# Minibinder edits against a Methanobacterium JAB domain-containing protein

The target is a JAB domain-containing protein from Methanobacterium.

Target sequence: MSKIKFKSLNNEFCVEINDLIISNIQNICIDARTNETGGILIGNYLDKNNAIIIEITGPSKDSKQSACKFNSGINGLIKLLNNKWNLGQYYIGEWHSHPDSSPQPSKIDDMQMKKLSIDKALKCPEPILLIIGGNRDKGWELSVHVYTKDSKVPLVKEN

Starting binder: SPYDSALSMLQDVLDKAKRAGNKEMAKHLEKAMAILRKAKAEGKEYPSDEDYDKIRSELIEALNQ

This is the structural model for those sequences.
């Protein structure tokens, strides 16, 4: 099971994610077809500036008020909370798709992530945004950014 | 019901949070549980979009306490 690392140019931030989580994101995107989909990133910090994405949730899009939102969204979070004492799993950011498009964040994405970075109740001052663009046929592209109240820091995939 | 299962699991988490002395986590859990109880009392099979968002926010905030 291989891990993929993304680093900022100055090596200040590093984000790890394994191939299984990326494959899961891709499958969620395939099932959503042309609809934008997304969820939250759950993970842990290896140290101050190094994060590992351990889990994702979905859905977060507004298309349904169904059993799916309750079962995967709410019940998923309750299960994480129940296991928290042994695992140290935290909300560390957001993910979403840009179907058939570039994975680069929009200005709306930037504003939302800035709001998250300053939300004192959330206690996540450096939230991660992972965007998946493209499609199965033409290929998938990822972008990873870390936001702070003052900055938007792109991370580049490491070989 | 989906509410009863979620509320039972949340009670277990709340008890753990209180035993650990994590008052902020307990506060967020209690808020989420209150919204779930209200939604159950309204007779809806699942929470409204507004209630879903509030519950989700409280649970995310609890997770990071």

All structures and outcomes here are computed, with each edit's effect inferred from a predicted complex rather than measured.

## Helix 1 and the ends of helix 3

For the binder in complex with the target, the Val13→Met, Asp49→Thr, Gln65→Leu mutant is predicted to reduce affinity sharply. Met13 keeps valine's contacts with target Leu81 and Asn82, but Thr49 gives up a salt bridge to target Lys69, and Leu65 loses hydrogen bonds to target Lys123 and the Ala121 backbone. Binder Lys16 also loses its hydrogen bond to Asn82. The polar losses are plausible causes, though no edit is isolated.

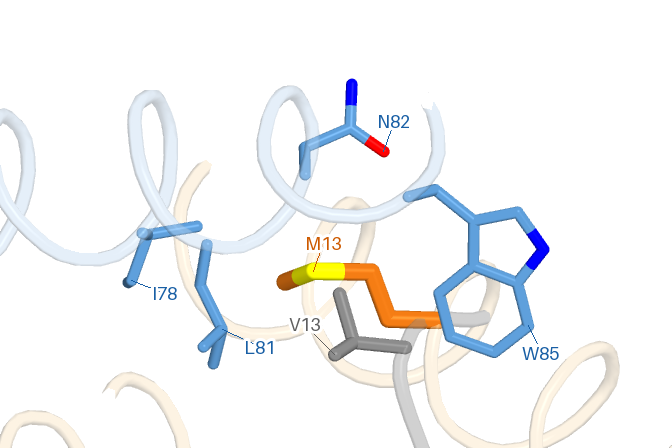
Val13→Met beside target Leu81 and Asn82, with the old side chain gray, the new one orange and target residues blue. Each close-up shows one of several predicted models, with close polar atoms joined by dashes; a bond that most other predictions lack is treated as absent in the text.

Variant Val13→Ile behaves as a badly compromised binder in the prediction. Isoleucine rests against target Leu81 and Asn82 just as valine does, so the contacts don't explain it. Both replacements tried here are larger than valine, which may mean that room is limited.

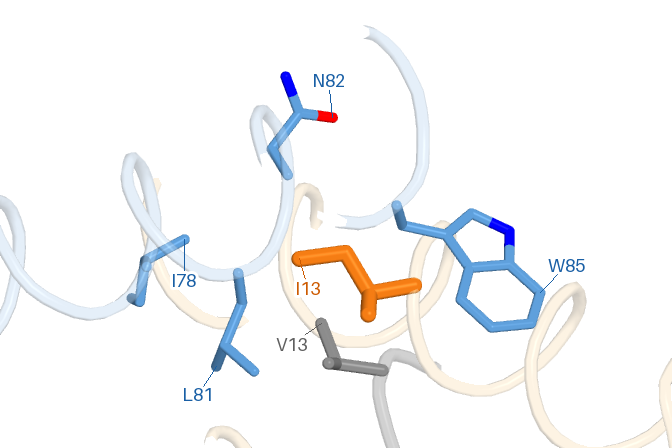
Val13→Ile with target Ile78, Leu81, Asn82 and Trp85.

Introduced into this binder, Asp49→Glu is a neutral change for predicted binding. The longer acid still forms the salt bridge to target Lys69, whose flexible side chain can presumably meet either length. The starting design remains the running best.

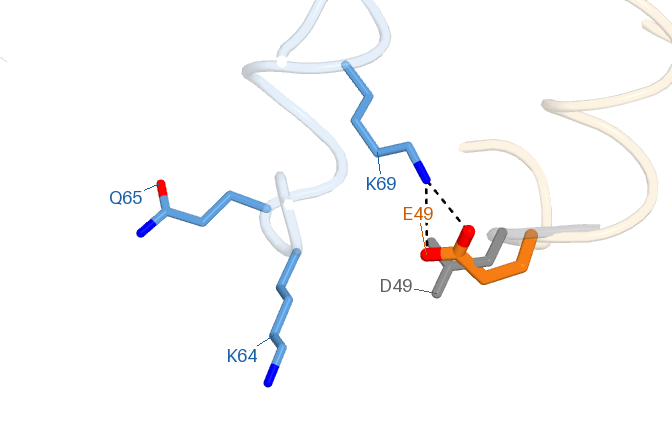
Asp49→Glu near target Lys69.

Honestly, the Asn64→Val mutant looks like a big step backward in the model. Asn64, at the end of helix 3, lies against target Tyr90 and Tyr91 and hydrogen-bonds to the backbone of Tyr91 and Leu122. With valine, the binder cannot be placed reliably. Valine's side chain makes no hydrogen bonds, so this spot probably needs a polar partner.

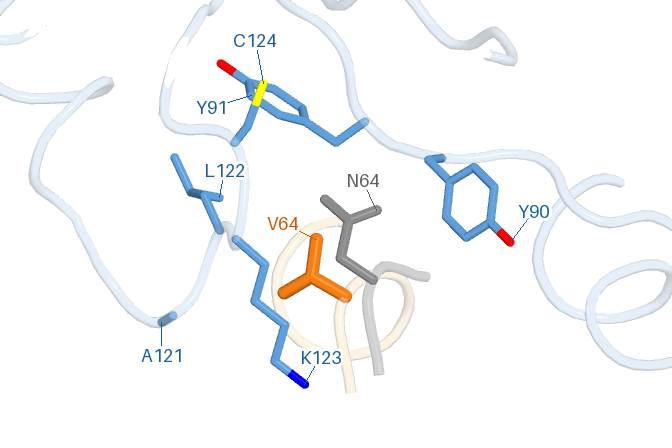
Asn64→Val among target Tyr90, Tyr91 and Leu122.

## The helix faces along target Leu77 to Trp85

Computed against the running best, Leu10→Ile with Arg56→Lys and Ala62→Asp comes out strongly negative for binding. Beforehand, Leu10 sits against target Ile78, Arg56 grazes target Ile40, Leu77 and Glu94, and Ala62 skims target Leu81. The mutant has no dependable binding geometry. A charge beside greasy Leu81 could be costly, as could isoleucine's branching within helix 1.

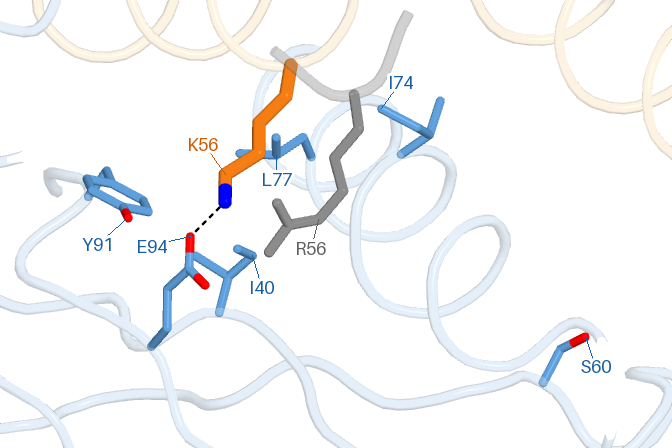
Arg56→Lys near target Ile40, Leu77 and Glu94.

The Lys16→Arg, Pro47→Ala, Gln65→Lys variant shows much poorer predicted binding. In the running best, Lys16 hydrogen-bonds to target Asn82 and leans on Trp85, Pro47 meets target Phe70, and Gln65 bonds to target Ala121 and Lys123. The mutant's placement is uncertain. Lys65 might repel Lys123, but the three effects can't be separated.

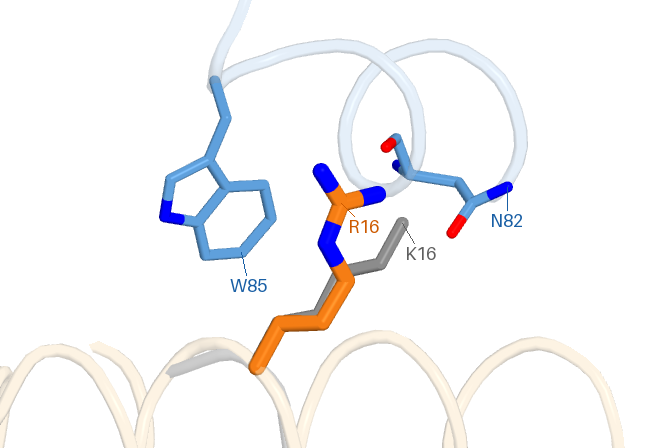
Lys16→Arg near target Asn82 and Trp85, with the variant laid onto the earlier design's pose.

In complex with the target, the Lys16→Phe variant is predicted to lose a great deal of affinity. An aromatic ring might seem a good neighbor for target Trp85, but it cannot replace lysine's hydrogen bond to Asn82, and no convincing complex emerges. Losing that bond or adding bulk could be responsible.

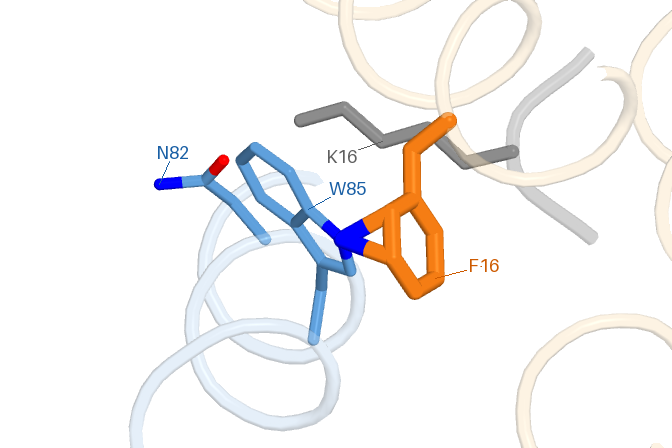
Lys16→Phe beside target Asn82 and Trp85.

Variant Leu59→Trp, Leu63→His, Gln65→Tyr behaves as a severely compromised binder in the model. Leu59 originally covers target Leu77 and Leu81, while Leu63 nestles among target Leu80, Leu81, Tyr90 and Tyr91. The mutant finds no trustworthy position. Tryptophan may crowd this hydrophobic patch, histidine may be too polar for it, and tyrosine may disrupt Gln65's hydrogen bonds.

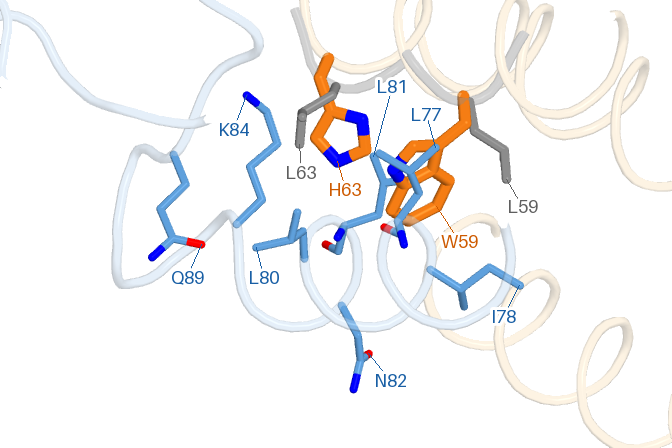
Leu63→His and Leu59→Trp near target Leu77, Leu80 and Leu81, with the variant laid onto the earlier design's pose.

Introduced into helix 1, Met9→Gln is an improvement for predicted binding, and it becomes the running best. Both side chains lie against target Ile78, so the contacts show no clear cause. Glutamine has a similar reach with a polar tip, which may better suit a site flanked by target Asn75 and Asn82.

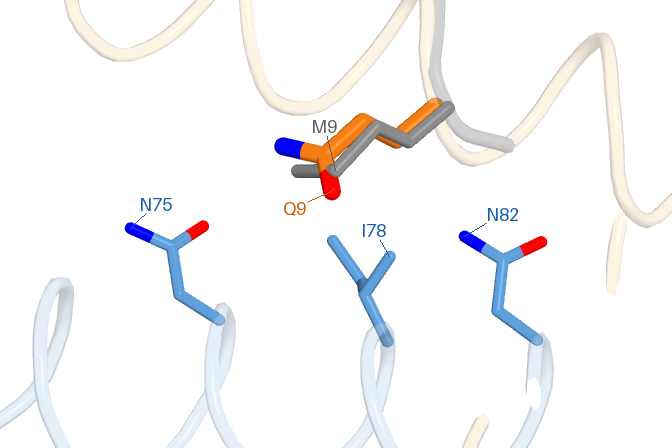
Met9→Gln with target Asn75, Ile78 and Asn82.

## The loop before helix 3 and the surface around target Tyr91

Honestly, the Tyr46→Phe mutant looks like a wash for predicted binding and is not kept. Either ring in this binder loop contacts target Ser66, Ala67 and Phe70, suggesting that the hydroxyl contributes little.

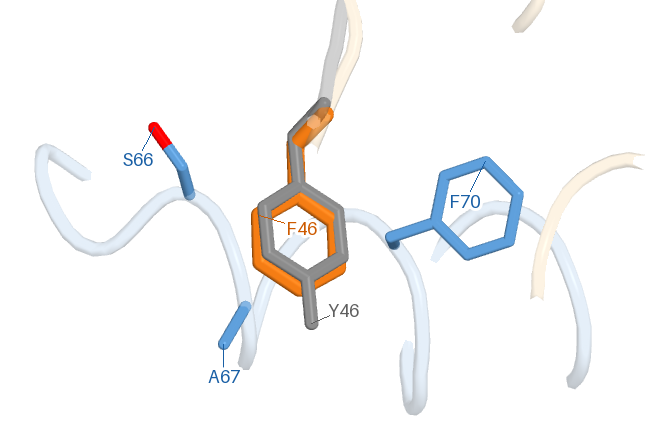
Tyr46→Phe against target Ser66, Ala67 and Phe70.

Computed against the running best, Ala17→Ile with Ile60→Thr is strongly negative for binding. Ala17 touches target Trp85, and Ile60 fills a hydrophobic patch made of target Ile40, Leu77, Tyr91 and Leu122. After the edits, the model cannot settle on a complex. Smaller, more polar threonine probably covers that patch poorly, though Ile17 might also crowd Trp85.

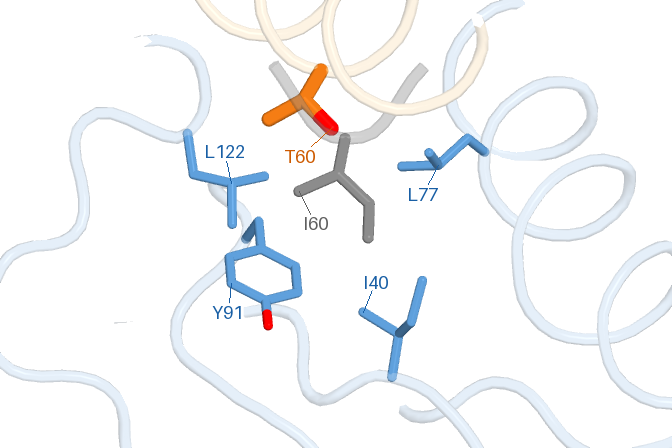
Ile60→Thr among target Ile40, Leu77, Tyr91 and Leu122.

The Tyr46→Asp, Leu63→Phe, Asn64→Gln variant shows better predicted binding, and all three edits carry forward. Asp46 contacts target Lys69 in place of Ser66, Ala67 and Phe70. Phe63 stays on target Leu81 but trades leucine's other partners for Asn82 and Trp85. Gln64 preserves the hydrogen bonds to the backbone of target Tyr91 and Leu122, consistent with an amide being useful here.

Elsewhere, binder Ser5 and the backbone of Pro2 and Ala6 gain hydrogen bonds to target Asn75, while binder Val13 and Ala17 leave Trp85. The binder seems to have shifted as a whole, and no single edit can take the credit.

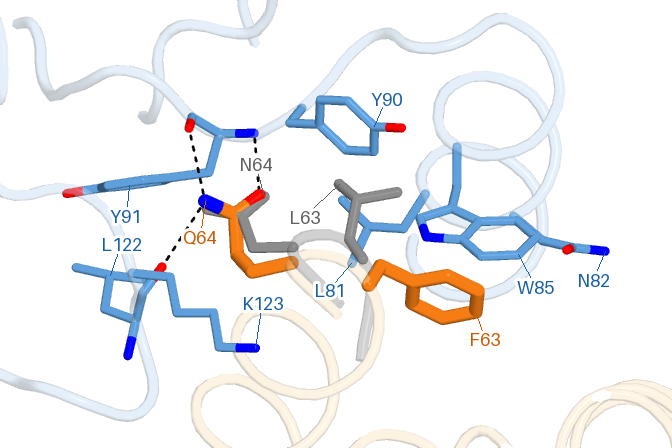
Leu63→Phe and Asn64→Gln with target Leu81, Asn82, Trp85, Tyr91 and Leu122.

For the binder in complex with the target, Asp46→Pro with Asp49→Glu and Ile60→Arg is predicted to reduce affinity heavily. Asp46 and Asp49 both meet target Lys69 beforehand, and Ile60 rests on target Ile40 and Tyr91. The mutant's position is unresolved. Since Asp49→Glu was neutral in the starting design, the likelier culprits are a large charged residue on the hydrophobic patch or proline constraining the loop.

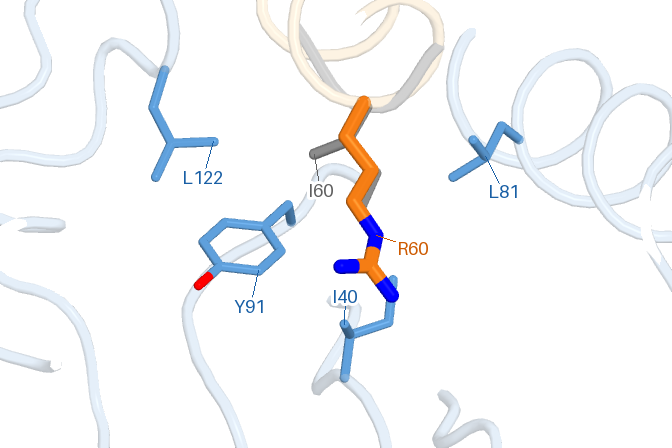
Ile60→Arg near target Ile40 and Tyr91, with the variant laid onto the earlier design's pose.

## Around target Asp119, Asn75 and Ile74

Variant Pro2→Asp, Glu61→Tyr behaves as an improved binder in the prediction and becomes the running best. Glu61 held a negative charge close to target Asp119. Tyr61 instead hydrogen-bonds to that acid and lies along Asp119, Ala121 and Leu122. Asp2 keeps the backbone hydrogen bond to target Asn75 but drops proline's contact with Phe70, and the salt bridge from binder Asp49 to Lys69 also disappears. Relieving the repulsion is an attractive explanation, although Tyr61 is never tried alone.

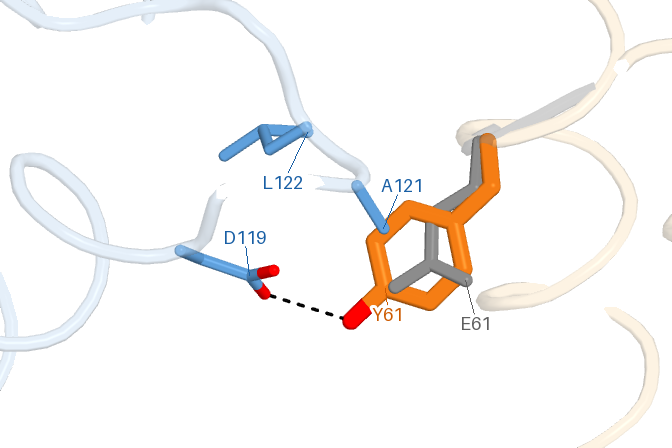
Glu61→Tyr beside target Asp119, Ala121 and Leu122.

Introduced into this binder, Ser5→Glu is neutral for predicted binding, so serine stays. Glutamate still touches target Asn75 but loses serine's hydrogen bond to it. Either that bond matters little alone or the new contact compensates.

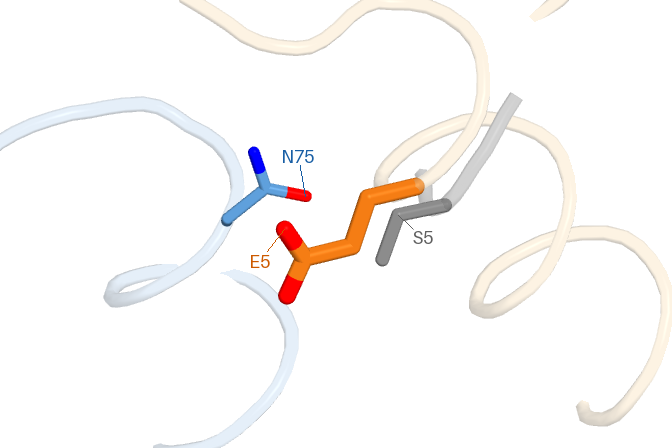
Ser5→Glu next to target Asn75.

Honestly, the Leu10→Gln, Tyr52→Glu, Arg56→Ala mutant looks like a major step backward in the model. Gln10 still meets target Ile78, but Glu52 retains little of tyrosine's contact with target Ile74. Ala56 loses arginine's contact with target Ser60 and hardly reaches Leu77. Binder Leu59 also leaves Leu77, and Asp2 and Ser5 lose their hydrogen bonds to Asn75. Poorer coverage of the target's hydrophobic residues probably loosens the whole interface.

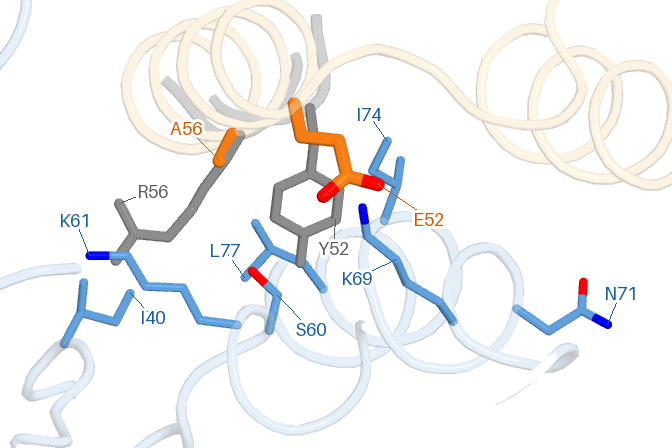
Tyr52→Glu and Arg56→Ala near target Ser60, Ile74 and Leu77.

## The interface as a whole

The best design overall carries Pro2→Asp, Met9→Gln, Tyr46→Asp, Glu61→Tyr, Leu63→Phe and Asn64→Gln. It is predicted to bind far better than the start, with a confidently modelled interface.

Final binder: SDYDSALSQLQDVLDKAKRAGNKEMAKHLEKAMAILRKAKAEGKEDPSDEDYDKIRSELIYAFQQ

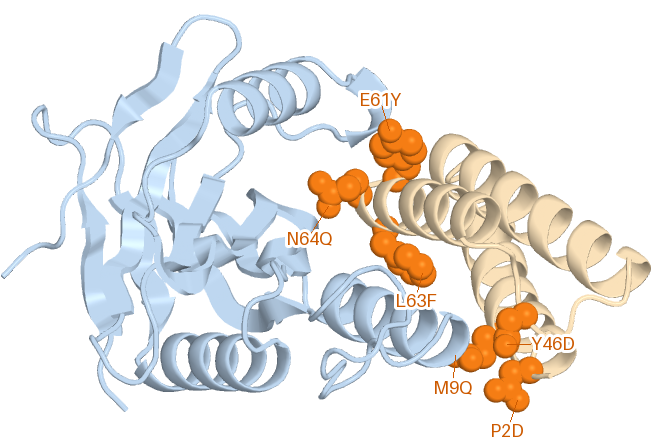
The final complex, with the target pale blue, the binder pale orange and side chains that differ from the start as orange spheres.

The predictions favor a hydrophobic center: binder Tyr52 and Ile55 on target Ile74, Leu10 and Leu59 on Ile78, Ile60 on Ile40 and Tyr91, and Phe63 on Leu81 and Trp85. The long side chain of binder Arg56 helps cover target Leu77.

At the edges, they favor polar partners. Binder Gln9, Ser5 and the nearby backbone hydrogen-bond to target Asn75, and Asp53 pairs with target Lys61. At the other end, an amide at binder position 64 bonds to the backbone of target Tyr91 and Leu122, Gln65 engages Ala121 and Lys123, and Tyr61 complements Asp119. The early contacts with target Phe70 and Lys69 appear dispensable.

The clearest things to avoid, each predicted to hurt alone in the starting design, are isoleucine at binder position 13, phenylalanine at 16 and valine at 64. With less certainty, because the edits come in groups, the predictions also disfavor polar or charged residues at 60, smaller side chains at 52 and 56, replacing Gln65, and an acid facing target Asp119.